The site on this target, an EfeO-type cupredoxin-like domain-containing protein from a Chitinophagaceae bacterium, mixes nonpolar side chains with hydroxyl groups and a carboxylate, mostly on loops. A binder had to cover the greasy parts without burying polar groups unpartnered. All structures and outcomes here were computed, and none was measured experimentally.

Target sequence: MITRFSASKGILCTLLTALTFFTACEKSNPSNPAQGGQLPTRYVTIRDTAIIPSVLTIAVGNSITFLNQSASVKSVVSDDSTTILTGPIAPGASFFYKKDTTGTFGYRCLEDPLLRGTIIINP

Starting nanobody, numbered sequentially along the chain: QVQLQESGGGLVQAGGSLKLSCTASGLTSSLKIMGWFRQIARKKREFVASIYTVNGKTNYLDSVKGRFIISRDDAKNTLYLQMNSLKPEDTAVYYCAASSEIRVIWKVEGYDYWGQGTQVTVSS

The predicted pose of the binder on its target:
């Protein structure tokens, strides 16, 4: 339990490891750029017919949350089969991704290969 | 080609434990997914657990999560399933499975190689 989170009205992340936690979800919008010098929140939302945004560019060291807002399980795998490999994400669940790597990584959902996108990780 | 051989099945009382092993031979360096399925009599094979070889991430059927532990010994090319707190409904033939490609891990179609199966019987 970390009391270091200021009681900002935006967000209370209560207990991280128990998977809950809203680690990044809140009242909140997908973007919270004014939060205390933190890097912007980065989301990839998986819907039944689309992934939003289809191209996401981030700096190395940032994290990404894959949020499954579709009706069925989705697994995200990068075209290289190693850089992004989430395993199954249940409907309504999310997957936190962070790697110290750079490059351009196409990916797809294993369950529906027409659902695809690109993550660009800049130095 | 890859050959898989399971061992460690048997009869155990409810609440007991068993550890299954699956030894892989052949072109094992190409494997990207390994996992366990089970077949209860007259039902389809169902996913139990899997592991990605590249990063060790594991996935479990909800009803076994917390009771079963999948693991892998790379040096021995052996996949394990530690089964704890066994229940009569865990009675099944357990199959080791593997694939050289990343596919949907909870479906049998995601796996190219299969063992012959080992019987696990949990008595009440």
């Amino acid at each position: 339990m970390i009391t270091r989170f200021s009681a900002s009205k935006g967000i209370l992340c209560t207990l991280l490891t128990a998977l809950t936690f809203f680690t990044a979800c809140e009242k909140s919008n997908p973007s919270n750029p004014a939060q205390g010098g933190q890097l912007p929140t980065r989301y990839v939302t998986i819907r039944d017919t689309a992934i939003i945004p289809s191209v996401l560019t981030i700096a190395v060291g940032n994290s990404i949350t894959f949020l499954n807002q579709s009706a069925s399980v989705k697994s995200v795998v990068s075209d290289d089969s190693t850089t992004i490999l989430t395993g199954p994400i249940a409907p309504g669940a999310s997957f936190f991704y962070k790697k110290d790597t750079t490059g351009t990584f196409g990916y797809r959902c294993l369950e529906d290969p027409l659902l695809r996108g690109t993550i660009i990780i800049n130095p | 080609q890859v050959q898989l051989q399971e061992s460690g099945g048997g009869l155990v009382q409810a609440g007991g434990s068993l550890k299954l092993s699956c030894t892989a031979s052949g072109l094992t360096s190409s494997l990207k997914i390994m996992g366990w399925f089970r077949q209860i009599a007259r039902k389809k094979r169902e996913f139990v657990a899997s592991i990605y070889t590249v990063n060790g991430k594991t996935n479990y059927l909800d009803s076994v999560k917390g009771r079963f532990i999948i693991s892998r010994d790379d040096a021995k090319n052996t996949l394990y399933l530690q089964m704890n707190s066994l229940k009569p409904e865990d009675t099944a033939v357990y199959y080791c499975a593997a694939s050289s490609e990343i596919r949907v891990i909870w479906k049998v179609e995601g796996y190219d190689y299969w063992g012959q199966g080992t019987q696990v019987t949990v008595s009440s």

The model could not place this 124-residue nanobody reliably on the target. Each trial was compared with the parent sequence, the best design up to that point.

## Trial 1: W106Y

W106Y, in CDR3, was predicted to bind far better. A defined complex emerged, with Tyr106 resting against the target's Val73 and Pro88 and hydrogen-bonding to Glu111. Tyrosine probably suited this spot by offering a ring to the nonpolar residues and a hydroxyl to the carboxylate. This variant became the parent sequence.

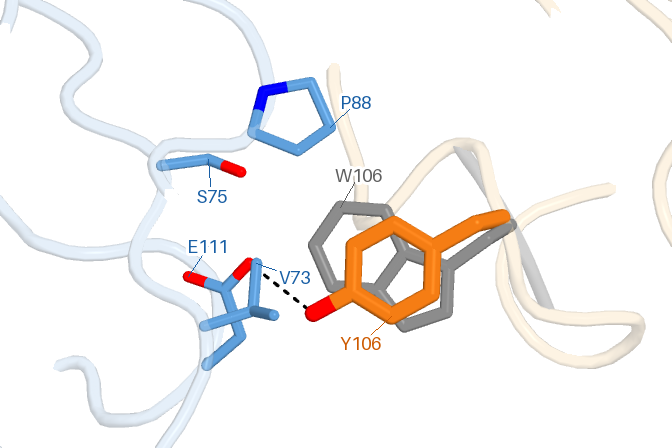
W106Y, with the old side chain gray, the new one orange, and target residues Val73, Ser75, Pro88 and Glu111 blue. The close-ups each come from a single predicted structure, whose polar contacts are dashed; the text counts only contacts that most of the models share.

## Trial 2: Y52M

The CDR2 mutation Y52M was computed to be highly unfavorable. Tyr52 had lain against the target's Leu85 and Gly87, and with methionine the placement became uncertain. Glycine leaves backbone exposed, which a flat ring may cover better than a flexible chain.

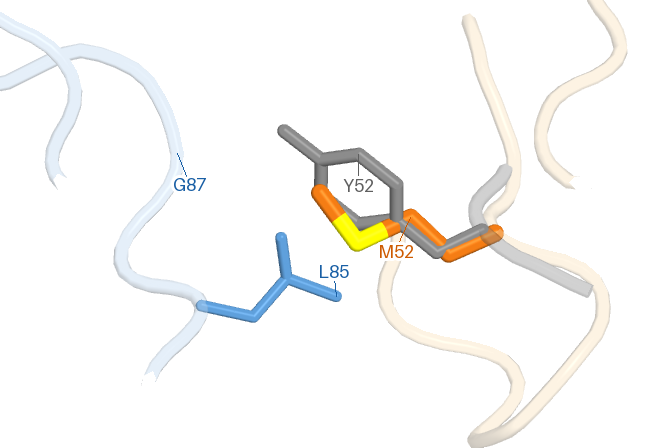
Y52M laid onto the parent pose, beside target Leu85 and Gly87.

## Trial 3: Y52H and N59K

Together, Y52H and N59K in CDR2 were far inferior by the score. Tyr52 had covered the target's Leu85 and Gly87, and Asn59 had touched Pro88, but the variant had no dependable binding mode. Either the smaller, more polar ring or the new charge beside proline could have been responsible.

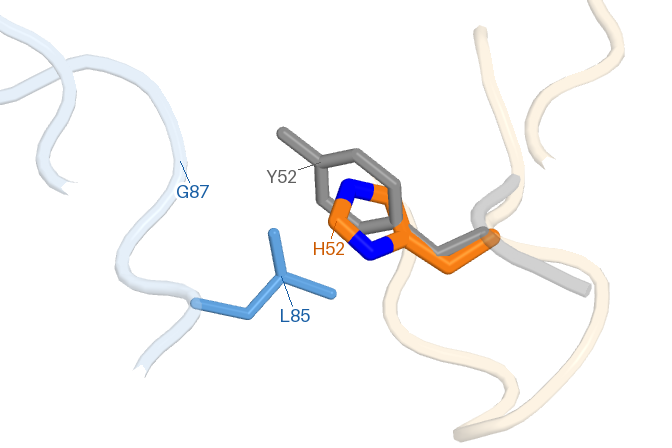
Y52H laid onto the parent pose, near target Leu85 and Gly87.

## Trial 4: I33M and K57D

With I33M in CDR1 and K57D in CDR2, the nanobody was more likely to bind, by the model. Neither residue at position 33 made consistent contact. Lys57 had leaned on the target's Thr86 and Phe95, whereas Asp57 only grazed Leu85. The contacts did not explain the gain, and both mutations entered the parent sequence.

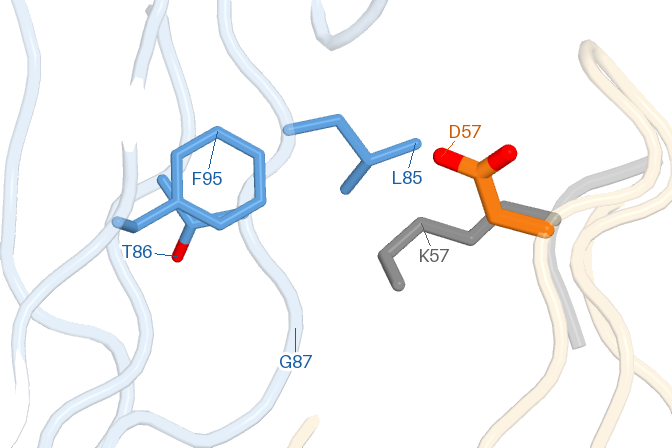
K57D with target Leu85, Thr86, Gly87 and Phe95.

## Trial 5: Y106R

Y106R was predicted to bind much worse. Tyr106 had contacted the target's Val73, Pro88 and Glu111, hydrogen-bonding to the last. Arginine could in principle form a salt bridge with that glutamate, yet no reliable complex appeared, suggesting that charge could not replace the fit of the tyrosine ring.

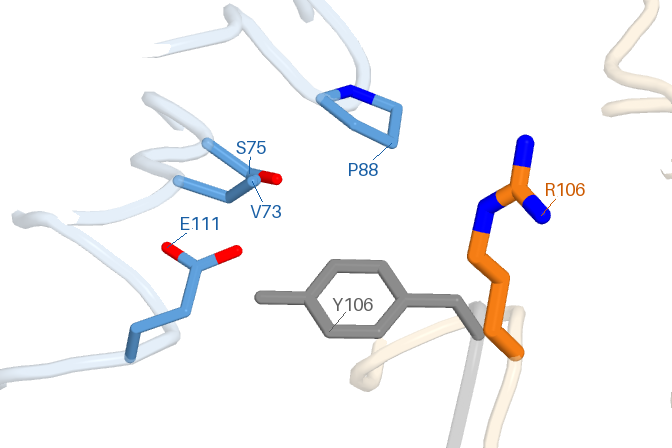
Y106R with target Val73, Ser75, Pro88 and Glu111.

## Trial 6: I102T and V104F

The CDR3 pair I102T and V104F was computed to be strongly unfavorable. Ile102 had sat against the target's Val77, and Val104 against Leu110 and Glu111, but the variant could not be placed with confidence. Threonine may have been too polar, phenylalanine too bulky, or both.

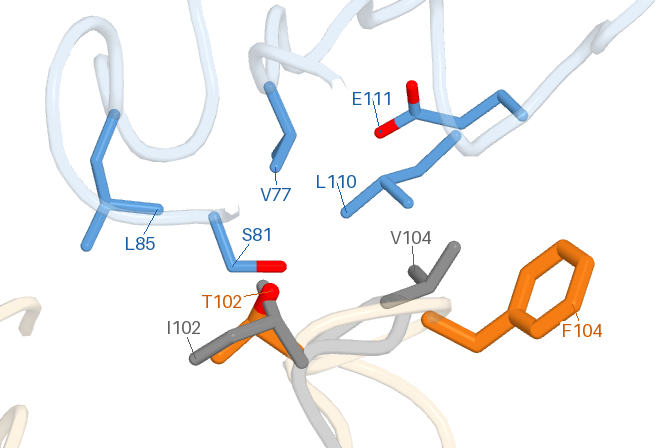
I102T and V104F laid onto the parent pose, near target Val77, Leu85, Leu110 and Glu111.

## Trial 7: V104I and I105V

V104I with I105V, both in CDR3, was superior by the score. The nanobody shifted but kept the same partners at these positions: the target's Leu110 and Glu111 for residue 104, and Pro88 for residue 105. Moving a methylene group between neighbors may have refined the fit while keeping both residues beta-branched. Both mutations were carried into the parent sequence.

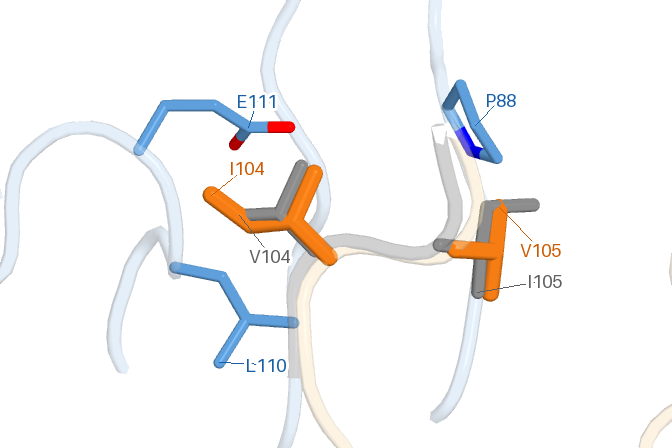
V104I and I105V with target Pro88, Leu110 and Glu111.

## Trial 8: Y106L

Y106L made the nanobody less likely to bind, by the model. In a shifted pose, leucine still met the target's Pro88 but lost tyrosine's contact with Val73 and its hydrogen bond to Glu111. Nonpolar bulk apparently did only part of the job.

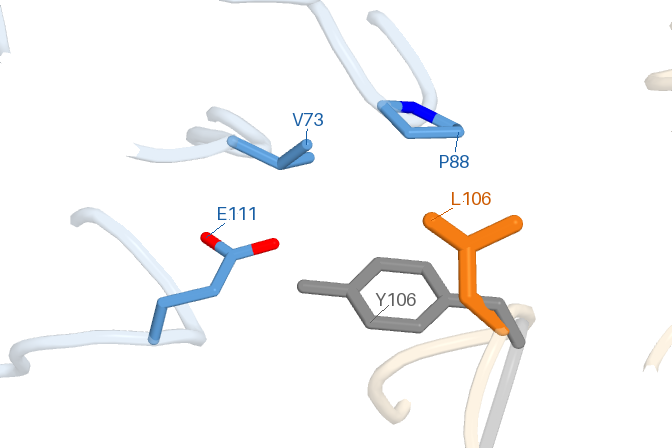
Y106L with target Val73, Pro88 and Glu111.

## Trial 9: S100D and I104S

Combining S100D and I104S in CDR3 was predicted to give far worse binding. Position 100 had no stable contact before or after. As the nanobody moved, Ser104 hydrogen-bonded to the target's Glu111 but gave up isoleucine's packing against Leu110 and Glu111. That was probably a poor exchange, although the added charge may also have mattered.

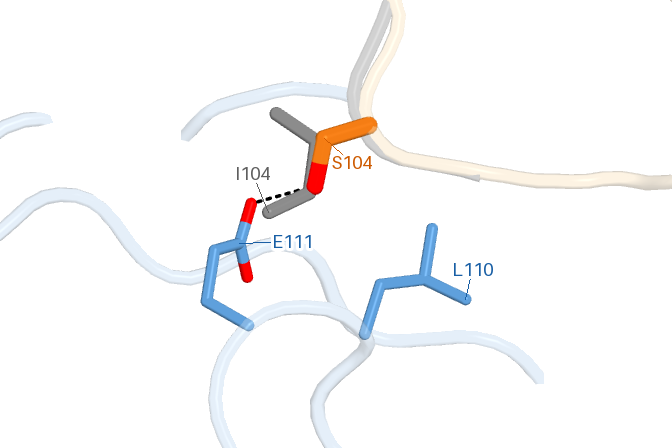
I104S near target Leu110 and Glu111, with the parent laid onto the new pose.

## Trial 10: I104N and Y106F

I104N with Y106F was far inferior by the score. No trustworthy pose remained. Asparagine put a polar amide where isoleucine had met the target's Leu110 and Glu111, while phenylalanine kept a ring for Val73 and Pro88 but lacked the hydroxyl for Glu111. Their effects could not be separated.

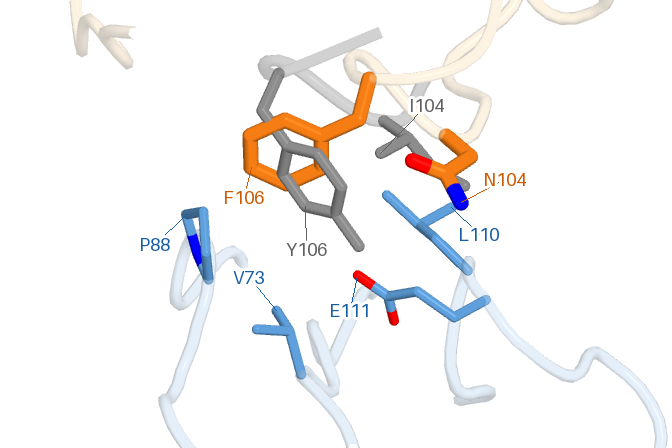
I104N and Y106F with target Val73, Pro88, Leu110 and Glu111.

## Trial 11: I104L and V105P

The mutations I104L and V105P were computed to be very unfavorable. Leu104 still lay against the target's Leu110 and Glu111, but Pro105 lost valine's contact with Pro88.

The pose also changed. Binder Lys32 reached target Ser81, and Ile102 gained contact with Leu110 and a backbone hydrogen bond to Arg108. Meanwhile, binder Tyr52 left Gly87, Asn59 left Pro88, and Tyr106 left Val73. Proline's constrained backbone may have reshaped CDR3, though leucine could have contributed.

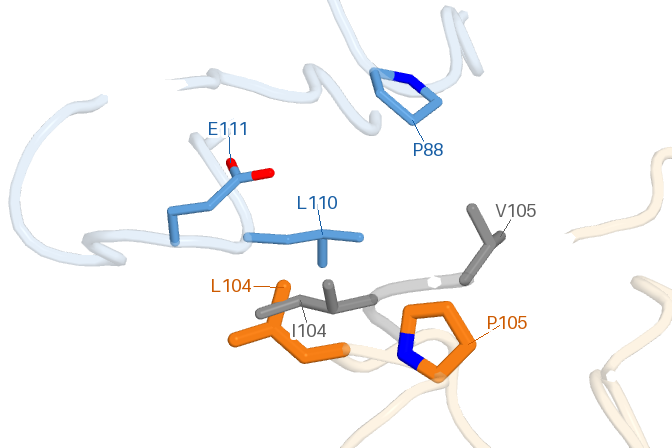
I104L and V105P with target Pro88, Leu110 and Glu111.

## Trial 12: Y52F and I102K

By the model, a nanobody carrying Y52F and I102K was much less likely to bind. Tyr52 had covered the target's Leu85 and Gly87, and Ile102 had met Val77 and Leu85, but the variant's position was uncertain. A charge on that nonpolar patch seemed the harsher change, although the missing hydroxyl could also have counted.

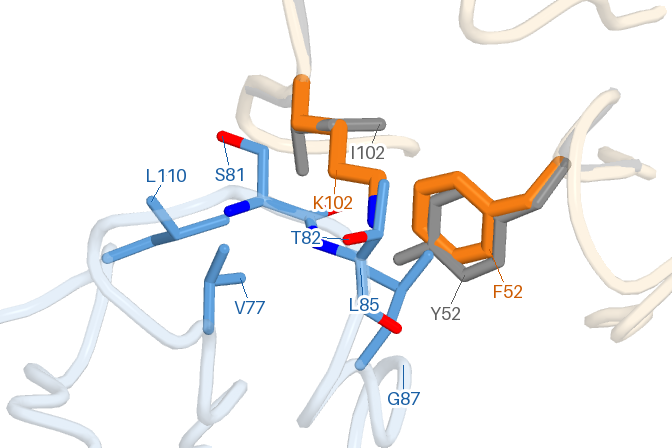
Y52F and I102K laid onto the parent pose, near target Val77, Leu85 and Gly87.

## Trial 13: I104A and V108T

I104A and V108T, both in CDR3, were predicted to bind far worse. The pose moved, and alanine merely brushed the target's Leu110 and Glu111, where isoleucine had rested. Binder position 108 made no lasting contact in either form, so lost bulk at 104 was the likelier cause.

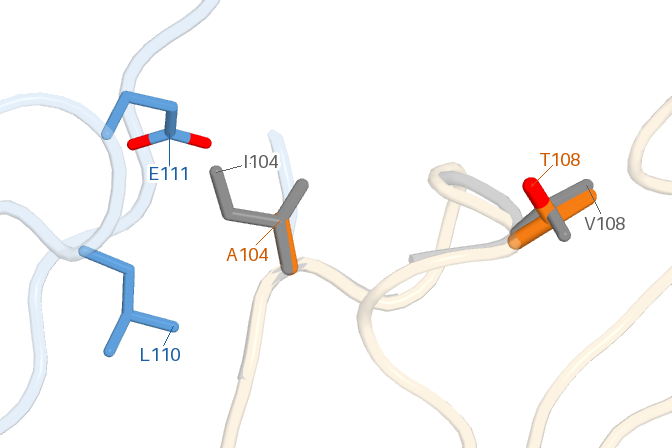
I104A and V108T with target Leu110 and Glu111, the parent laid onto the new pose.

## Trial 14: N55T and I104V

N55T in CDR2, together with I104V, was inferior by the score. Residue 55 only skimmed the target's Leu85 either way, and Val104 kept the Leu110 and Glu111 contacts in a shifted pose. Valine may have filled the space less fully, but its effect was not isolated.

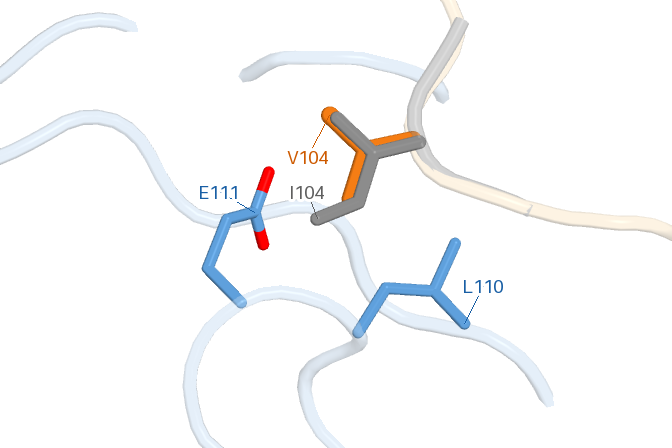
I104V with target Leu110 and Glu111.

## Trial 15: Y52F and R103Y

Pairing Y52F with R103Y in CDR3 was computed to be unfavorable. Despite a shift, Phe52 still covered the target's Leu85 and Gly87, and residue 103 stayed in marginal contact with Leu110. These contacts left the decline unexplained. They did show that Phe52 could support a pose, casting more suspicion on Lys102 in trial 12.

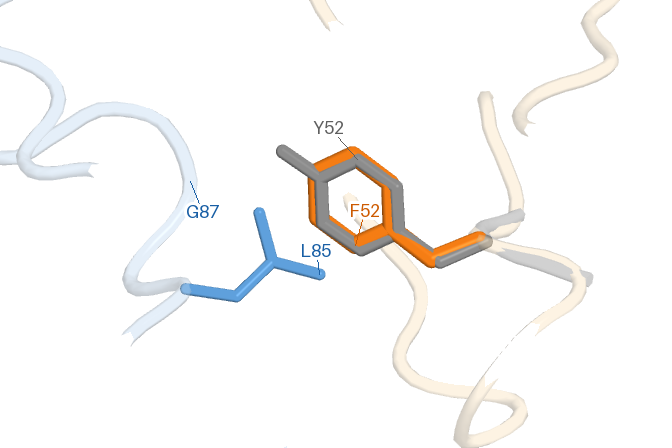
Y52F near target Leu85 and Gly87, with the parent laid onto the new pose.

## Trial 16: Y52D and I102S

The variant with Y52D and I102S was predicted to bind much worse. It had no well-defined placement. Small polar residues had replaced both the ring over the target's Leu85 and Gly87 and the aliphatic chain against Val77 and Leu85, probably leaving too little to cover that patch.

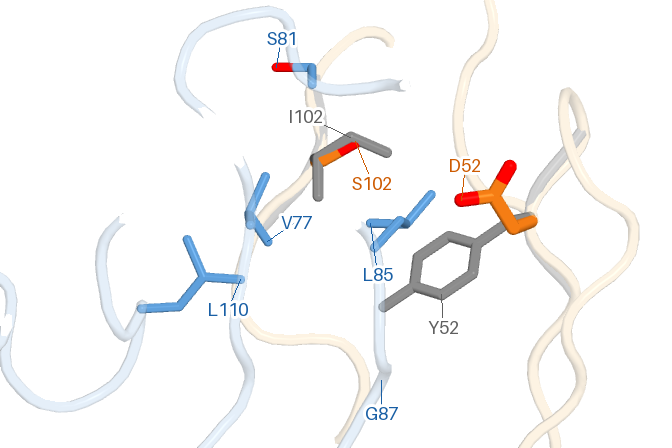
Y52D and I102S laid onto the parent pose, near target Val77, Leu85 and Gly87.

## Trial 17: K32Y and Y106L

K32Y in CDR1, combined with Y106L, was far less likely to bind, by the model. The pose shifted, and Leu106 again kept the target's Pro88 while losing Val73 and the Glu111 hydrogen bond. The decline exceeded that of Y106L alone, implicating K32Y, although neither residue at 32 made steady contact to explain it.

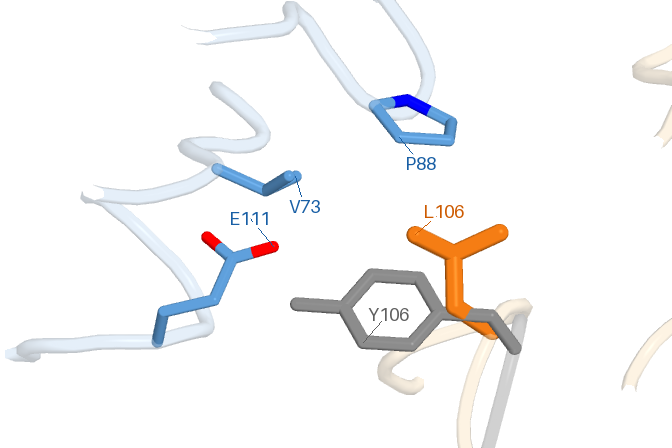
Y106L with target Val73, Pro88 and Glu111.

## Trial 18: I104M

I104M was computed to be highly unfavorable. The nanobody moved, and methionine found no consistent partner in place of the target's Leu110 and Glu111. Since both residues are nonpolar, isoleucine's compact, branched shape probably mattered.

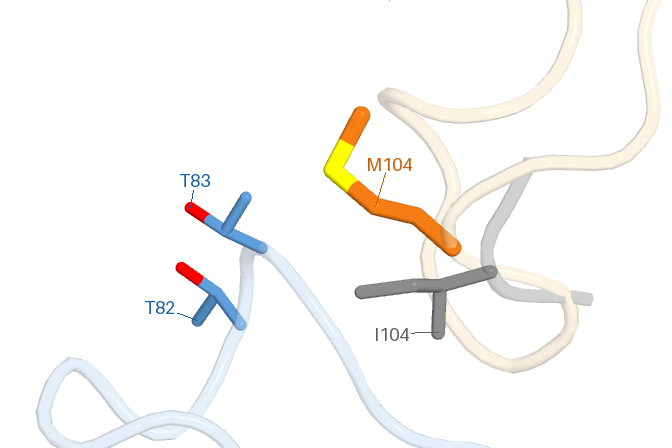
I104M near target Thr82 and Thr83, with the parent laid onto the new pose.

## The design and its site

The best design came from trial 7 and carried I33M, K57D, V104I, I105V and W106Y. It was predicted to bind far better than the start, with a confidently modelled interface.

Final sequence: QVQLQESGGGLVQAGGSLKLSCTASGLTSSLKMMGWFRQIARKKREFVASIYTVNGDTNYLDSVKGRFIISRDDAKNTLYLQMNSLKPEDTAVYYCAASSEIRIVYKVEGYDYWGQGTQVTVSS

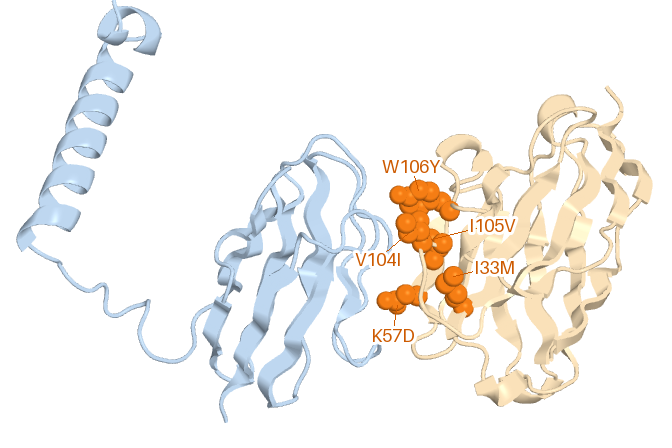
The final complex, with the target pale blue, the binder pale orange, and side chains that differ from the start as orange spheres.

The predictions favored a largely nonpolar interface built from CDR3 and CDR2. The clearest preference was for tyrosine at binder position 106, spanning the target's Val73 and Pro88 and hydrogen-bonding to Glu111. Position 104 favored a beta-branched aliphatic residue, with isoleucine in the best design, against Leu110 and Glu111. Val105 covered Pro88, and Ile102 covered Val77 and Leu85, though neither position was varied alone. In CDR2, position 52 favored a tyrosine ring over Leu85 and Gly87, while Asn59 met Pro88 and the unvaried Val54 met Thr82.

The predictions argued directly against tryptophan, arginine or leucine at 106 and methionine at 52 or 104. With less certainty, because the mutations came in pairs, they also disfavored polar or charged replacements at 52 and 102, tiny, polar or aromatic residues at 104, and proline at 105.